A nanobody against a bacterial DUF6194 domain-containing protein

The starting design was a nanobody of 119 residues, set against the strands and loops of a bacterial DUF6194 domain-containing protein. Nothing here rests on measurement: structures and outcomes alike were computed.

Target sequence: MMKQVDFEAFIMGLPNVQREENFGYSLFFVGDDRSLPFVTIIDSDNDYDNVSNLNRKDVFRLNIGVSKETFNNLITGPLDGDIDYSVLNVFLPHPHYSRQHFVCILNPDGENVEKTKQLIVEAHSIAEERLHRKDRS

Starting binder: QVQLVESGGGVVQPGRSLRLSCAASGFTFSSSLMGWYRQAPGKQRELVAYIYASDGSTRYADSVKGRFTISRDNSKNTMYLQMNSLKPEDTAVYYCARFDEDDLWKSYWGQGTQVTVSS

Computed backbone of the complex, before any changes:
């Protein structure tokens, strides 16, 4: 079972990654582009993000910005239904950023550990491509 | 438009106290999660403290627990940081920050106020 620190180490091991903190979120960016992190992690509830019951011991939520195609393949149910955001080890549409194709998962386990790593790498590649487009301006 | 203006910084000796203020405008202060960050030369900006709008609960970085107290006065649209028992490692630019409820990945920041603790 991978712990939160293990996922953070994996993310930081990718090329050109910068980490910032914002009111309890760990935000991961590629290079100097601060418009959208490719992955974020949170391990406690706040006033505006409290659907996952994160005040449980060792519970954390990974939020991953994937492609539209990956989002649609992974998230097949209704986006506005009664989603239980407190369940562990299930990929769900992000409660606030599903329009930006963010998915989330609490405490990835089993087969979802490798799937989560694959999604993180995909998100990183999307952010790298976004940075290359800005550099041509 | 959001404005955050810090004041109260200065040069003090170790063991002394300072009180920082953050005057806020351009948003509904009483419903906003607010905080203080600091950045020392050559280091990344780091959390000092934040205060929730809903119940007034507070969170502190371990390095300041027991010495610093964050508070807010909604009638004045002002947040405060009482800094007691100051140490040289508290030397930094201190920033007022407002959490953006519409974009959870970013905050609004003030210009900062310098705090220097030296003998």

Numbering runs sequentially along each chain, with no antibody scheme. In the binder's CDR3, W105 lay among target Y25, P37, T40, N63, H94, Y97 and F102, while its neighbours hydrogen bonded to target N22 and Y97. Binder L33, Y37, Y50, A97 and F99 gathered around target F23. CDR2 met the target loop at D45 to D47, and CDR1 and CDR3 both reached target Y48. Each round was compared with the best design so far, called the reference.

Round 1 changed S to F at position 32 and W to N at position 105. So mutated, the binder was predicted to bind far less strongly. S32 in CDR1 had only grazed target Y48, whereas W105 had occupied a largely aromatic pocket. The variant could not be placed reliably. A small polar asparagine probably left that pocket unfilled, although the two mutations were not separated.

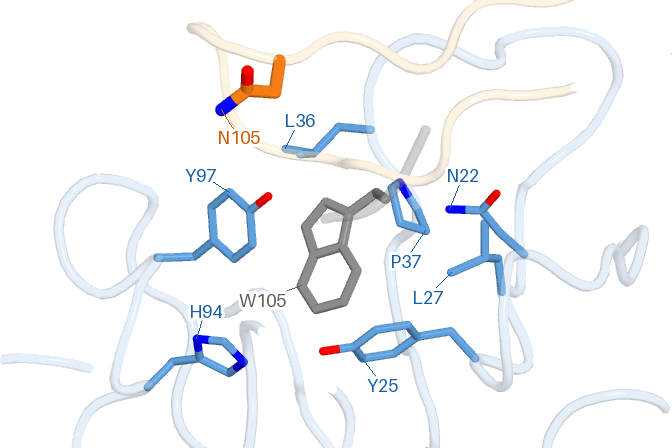
W to N at position 105, overlaid on the reference pose, with the old side chain gray, the new one orange and target residues including Y25, P37 and Y97 blue. Each close-up shows one of several predicted models, with close polar atoms joined by dashes; some don't hold up in repeat predictions, and the text doesn't count them.

In round 2, when it came to L to M at position 104 and W to I at position 105, predicted binding got much worse. L104 had rested against target Y25, H96 and Y97, beside the tryptophan. Both replacements were hydrophobic, yet no dependable pose emerged, suggesting that this surface needed shape and size as well as greasiness.

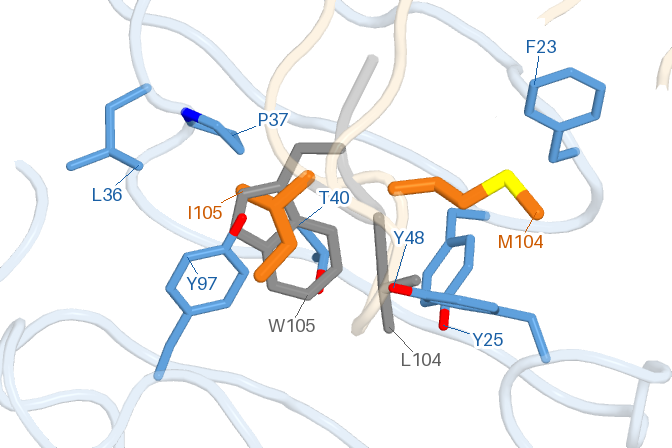
L to M at position 104 and W to I at position 105, near target Y25, P37, Y48 and Y97.

On the prediction for round 3, D to N at position 103 with W to R at position 105 made binding far weaker. D103 had hydrogen bonded to target Y97, and the new contacts were uncertain. Burying arginine's charge among rings may have been costly, and neutralising the aspartate may have added to that.

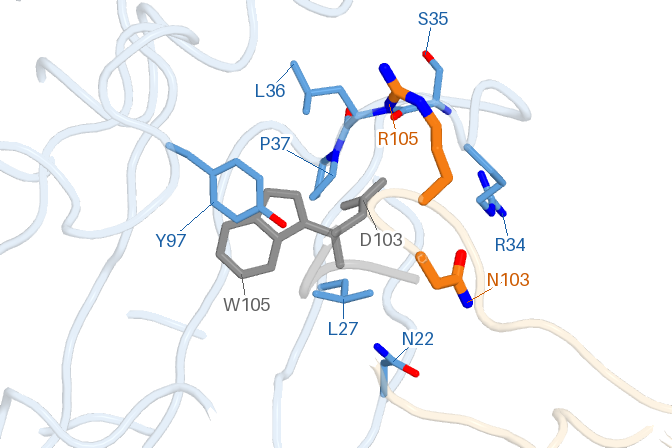
D to N at position 103 and W to R at position 105, overlaid on the reference pose near target L27, P37 and Y97.

Round 4 combined L to D at position 33, K to Q at position 106 and S to N at position 107. As modelled, this was a heavy loss for binding. L33 had leaned on target F23, K106 had brushed target N22, and S107 had hydrogen bonded to that same asparagine. No settled arrangement replaced these contacts. A carboxylate beside a phenyl ring was a plausible cause, though not an isolated one.

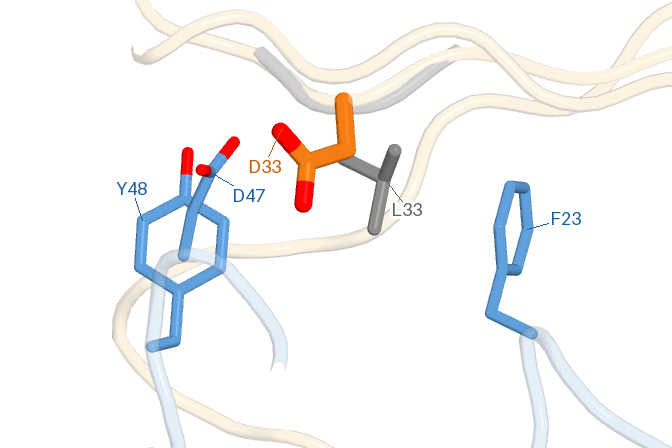
L to D at position 33, overlaid on the reference pose near target F23, D47 and Y48.

The round 5 variant carried D to F at position 103; computed affinity decreased sharply relative to the reference. Phenylalanine could not reproduce the aspartate's hydrogen bond to target Y97, and the binder lost its defined position. As a single mutation, this pointed to a need for a small polar side chain here.

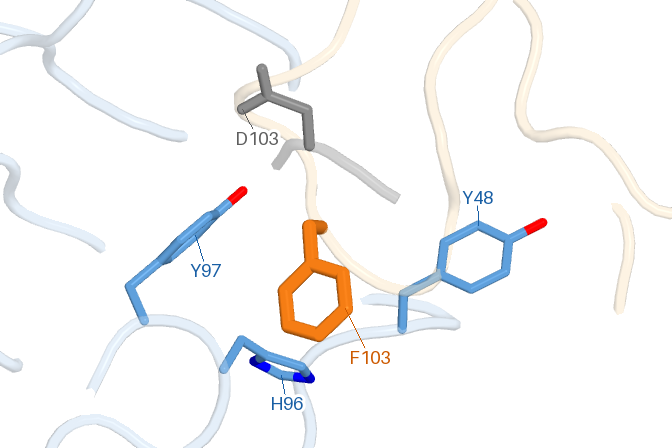
D to F at position 103, overlaid on the reference pose near target Y48, H96 and Y97.

With G to P at position 35, D to S at position 102 and W to Y at position 105 in round 6, affinity was expected to fall steeply. G35 and D102 had made only glancing contact with target F23 and Y97, respectively. The variant's placement was doubtful. Tyrosine may have been too small for the tryptophan's pocket, but proline could equally have distorted the binder's backbone.

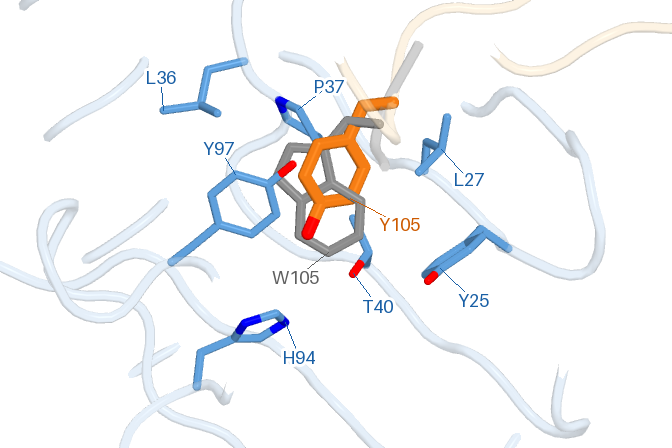
W to Y at position 105, among target Y25, P37, T40, H94 and Y97.

Mutated from D to I at position 103 in round 7, the binder was predicted to bind much less strongly. Isoleucine offered target Y97 no side-chain hydrogen bond, and no convincing complex formed. Both an aromatic and an aliphatic replacement had now failed, which supported a role for the aspartate's polarity.

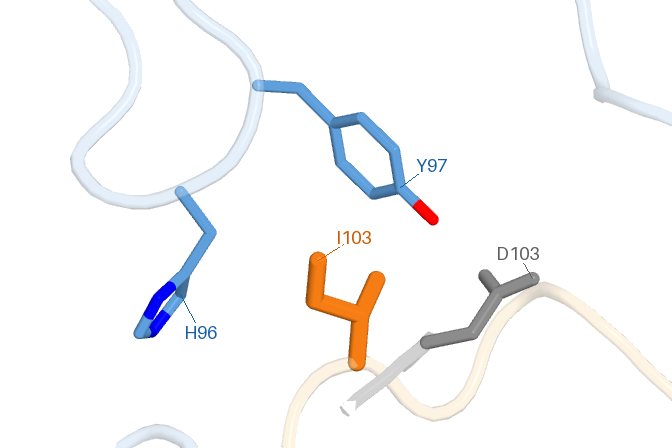
D to I at position 103, beside target H96 and Y97.

As for round 8, with R to S at position 59 and L to F at position 104, predicted binding got better. F104 kept the leucine's backbone hydrogen bonds to target N22 and Y97 and its packing against target Y25, H96 and Y97, and also reached target Y48 and D49. In CDR2, R59 had skimmed target S44 and N55, while S59 made no lasting contact. Framework Y37 stopped packing against target F23. The broader ring was a likely source of the gain, though removing the arginine may also have mattered. Both mutations entered the reference.

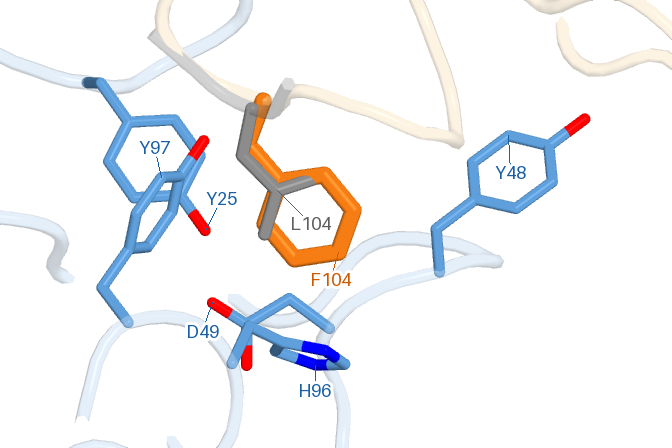
L to F at position 104, with target Y25, Y48, D49, H96 and Y97.

On the prediction for round 9, Y to H at position 52 made binding far weaker. In the new reference this CDR2 tyrosine lay against target D47, and with histidine the pose became unreliable. The smaller ring perhaps gave the target loop too little support in this setting.

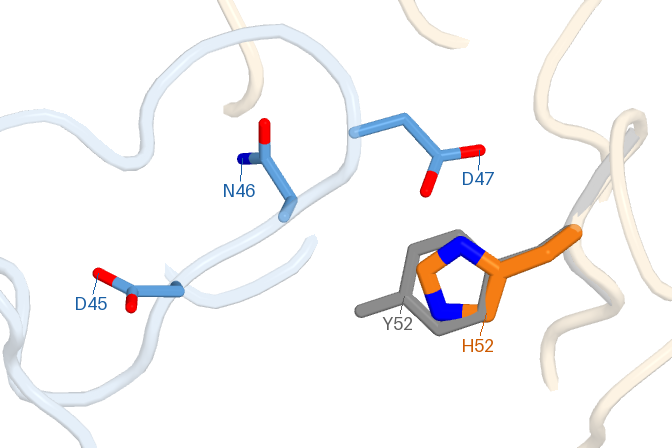
Y to H at position 52, overlaid on the reference pose near target D45, N46 and D47.

Round 10 brought G to D at position 35, Y to N at position 52 and S to T at position 107, together a large loss for modelled binding. Y52 had covered target D47, while G35 and S107 had lightly touched target F23 and N22, respectively. The new contacts could not be established. Losing the ring and placing a charge near target F23 were both possible causes.

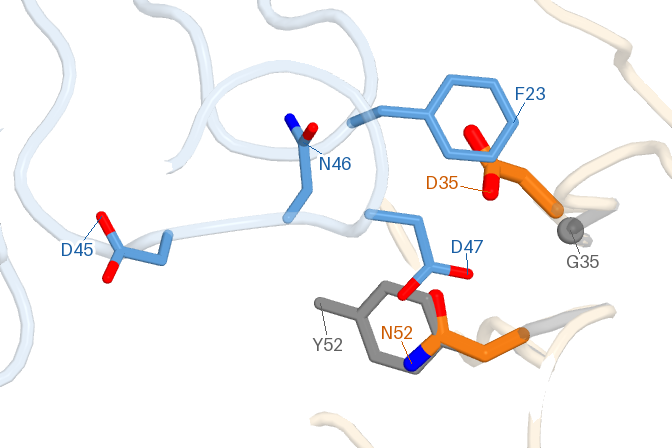
Y to N at position 52 and G to D at position 35, overlaid on the reference pose near target F23, D45, N46 and D47.

The round 11 variant had Y to P at position 52; predicted affinity dropped far below the reference. The tyrosine's contact with target D47 gave way to an uncertain pose. Proline removed the aromatic surface and restricted the backbone, so it may also have reshaped CDR2.

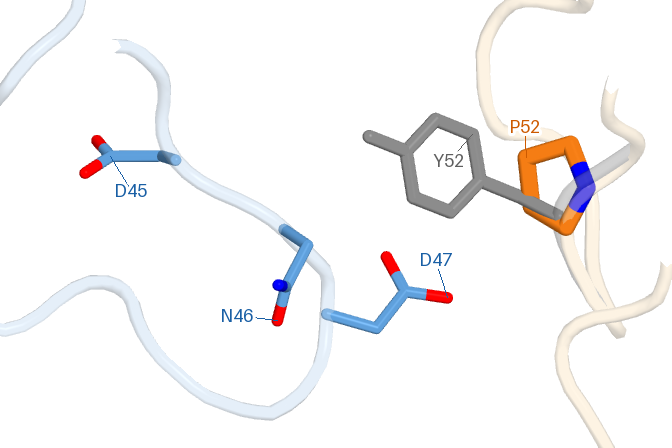
Y to P at position 52, overlaid on the reference pose beside target D45, N46 and D47.

Given G to I at position 35 in round 12, affinity was expected to decrease greatly. Glycine had scarcely met target F23, yet replacing it left no trustworthy complex. Its value probably lay in the room it left, which a branched side chain would have taken from the target ring or from neighbouring binder residues.

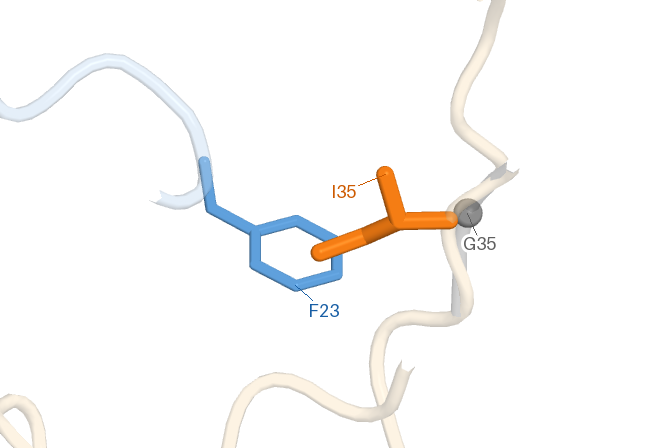
G to I at position 35, overlaid on the reference pose next to target F23.

Once changed from Y to L at position 52 in round 13, the binder was predicted to bind far less strongly. It no longer had a clear placement. Hydrophobic bulk apparently could not stand in for a flat ring against target D47, in what was a very polar stretch of loop.

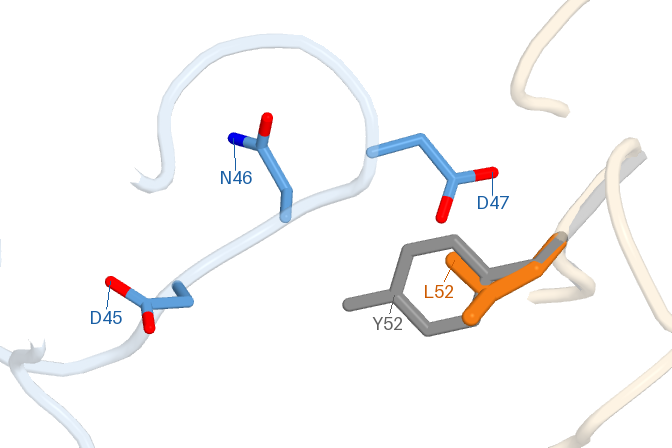
Y to L at position 52, overlaid on the reference pose near target D45, N46 and D47.

When it came to Y to T at position 52, E to S at position 101 and F to L at position 104 in round 14, computed binding got much worse. Y52 had packed against target D47, and both E101 and F104 against target Y48. The variant's contacts were unresolved. Leucine had been tolerated in the starting design, so its return seemed unlikely to explain the whole loss.

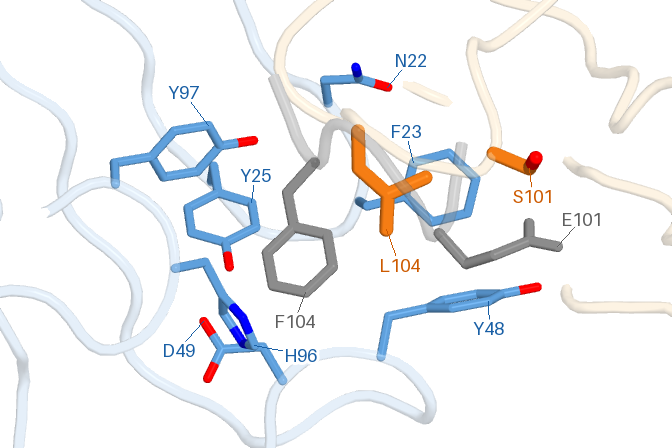
F to L at position 104 and E to S at position 101, near target Y25, Y48, D49 and Y97.

On the prediction for round 15, S to K at position 31 made binding stronger. This CDR1 position hydrogen bonded to target Y48 through its backbone both before and after. The gains were in CDR2, where A53 and S54 formed backbone hydrogen bonds to target D47. A positive charge may have suited the acidic target loop, but no salt bridge appeared, and the lysine's own contacts did not explain the result. K31 was carried forward.

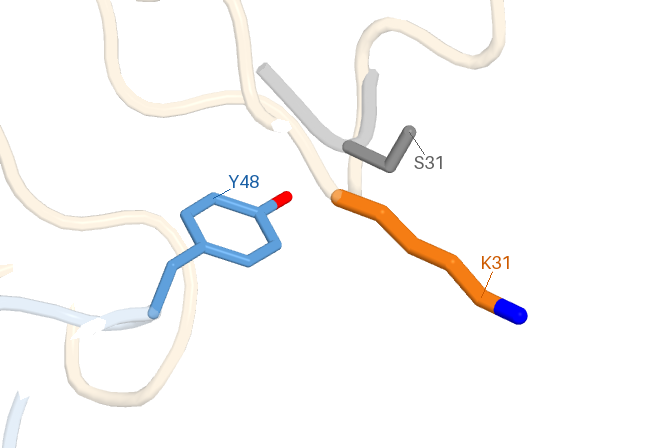
S to K at position 31, beside target Y48.

Round 16 applied Y to H at position 52 to this new reference, and as modelled it was a severe loss for binding. Here the tyrosine had packed against target N46 and D47 and hydrogen bonded to the backbone of target D45. The shorter histidine probably could not span those contacts, and the pose was again ill defined.

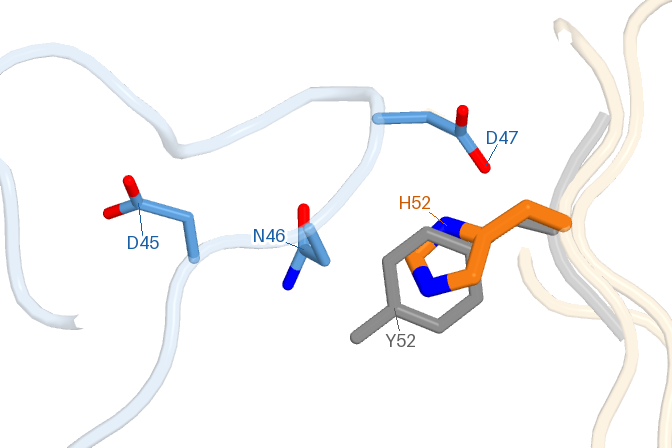
Y to H at position 52, overlaid on the reference pose beside target D45, N46 and D47.

The round 17 variant combined Y to H at position 52, F to N at position 99 and E to D at position 101; predicted affinity increased relative to the reference. H52 lay against target N46 and D47 without the bond to target D45. N99 kept the packing against target F23 and Y48, gave up target Y25 and added a backbone hydrogen bond to target Y48. D101, like the glutamate, rested on that tyrosine. Binder L33 gained packing and a backbone hydrogen bond with target Y48, while K31 lost its bond there and F104 drew away from target Y25 and D49.

All three mutations were kept. Histidine alone had failed on the same reference, so its acceptance depended on one or both CDR3 mutations. The smaller side chains perhaps let the target loop settle differently, making the tyrosine's reach unnecessary.

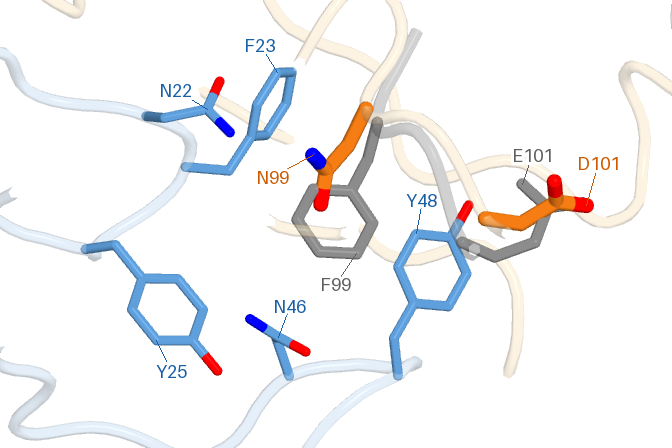
F to N at position 99 and E to D at position 101, near target F23, Y25, N46 and Y48.

With N to P at position 99 and K to R at position 106 in round 18, affinity was expected to decrease sharply. N99 had touched target F23 and bonded through its backbone to target Y48, while K106 had only skirted target N22, R34 and S35. No reliable pose remained. Proline, rigid and lacking a backbone NH, was the likelier cause, though the arginine was not tested alone.

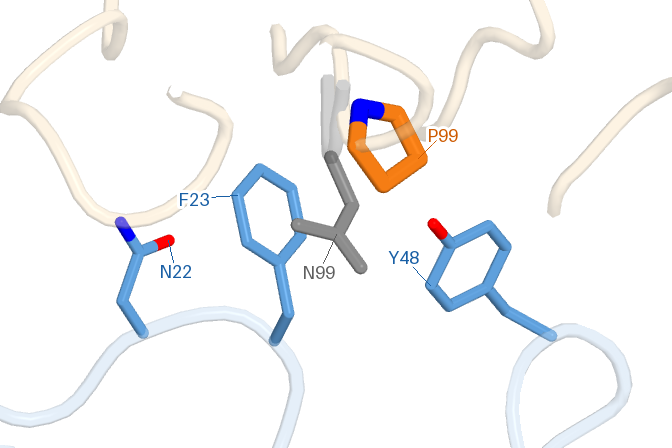
N to P at position 99, overlaid on the reference pose near target N22, F23 and Y48.

The best design overall came from round 17. It carried S to K at position 31, Y to H at position 52, R to S at position 59, F to N at position 99, E to D at position 101 and L to F at position 104. Its interface was modelled with confidence, and it was predicted to bind far better than the start.

Final binder: QVQLVESGGGVVQPGRSLRLSCAASGFTFSKSLMGWYRQAPGKQRELVAYIHASDGSTSYADSVKGRFTISRDNSKNTMYLQMNSLKPEDTAVYYCARNDDDDFWKSYWGQGTQVTVSS

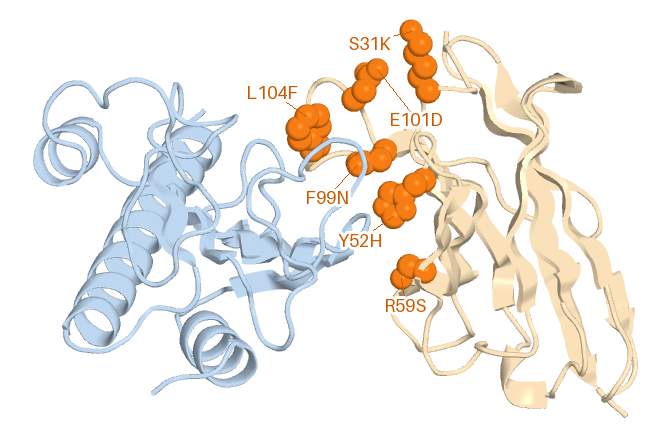
The final complex, with the target pale blue, the binder pale orange and side chains that differ from the start as orange spheres.

Taken together, the predictions favoured a binder that held three parts of this target. The first was the region around target Y97, served by tryptophan at binder position 105, phenylalanine at 104 and a hydrogen-bonding aspartate at 103, with S107 bonding to target N22. Hydrophobic replacements at 103 were strongly disfavoured. So was every variant lacking W105, although each carried other mutations too.

The second was target F23, which the models enclosed with binder L33, Y37, Y50, A97 and N99. They favoured a mostly hydrophobic, uncharged lining, with glycine at 35 leaving room. Variants that brought bulk or an acid there fared badly.

The third was the target loop from N46 to Y48, held by backbone hydrogen bonds from binder positions 33, 53, 54 and 99 and by a flat ring at 52. The predictions favoured lysine at 31, and either tyrosine at 52 or, better, histidine accompanied by N99 and D101. They disfavoured histidine introduced alone, non-aromatic residues at 52, and every variant that put proline into the binding surface.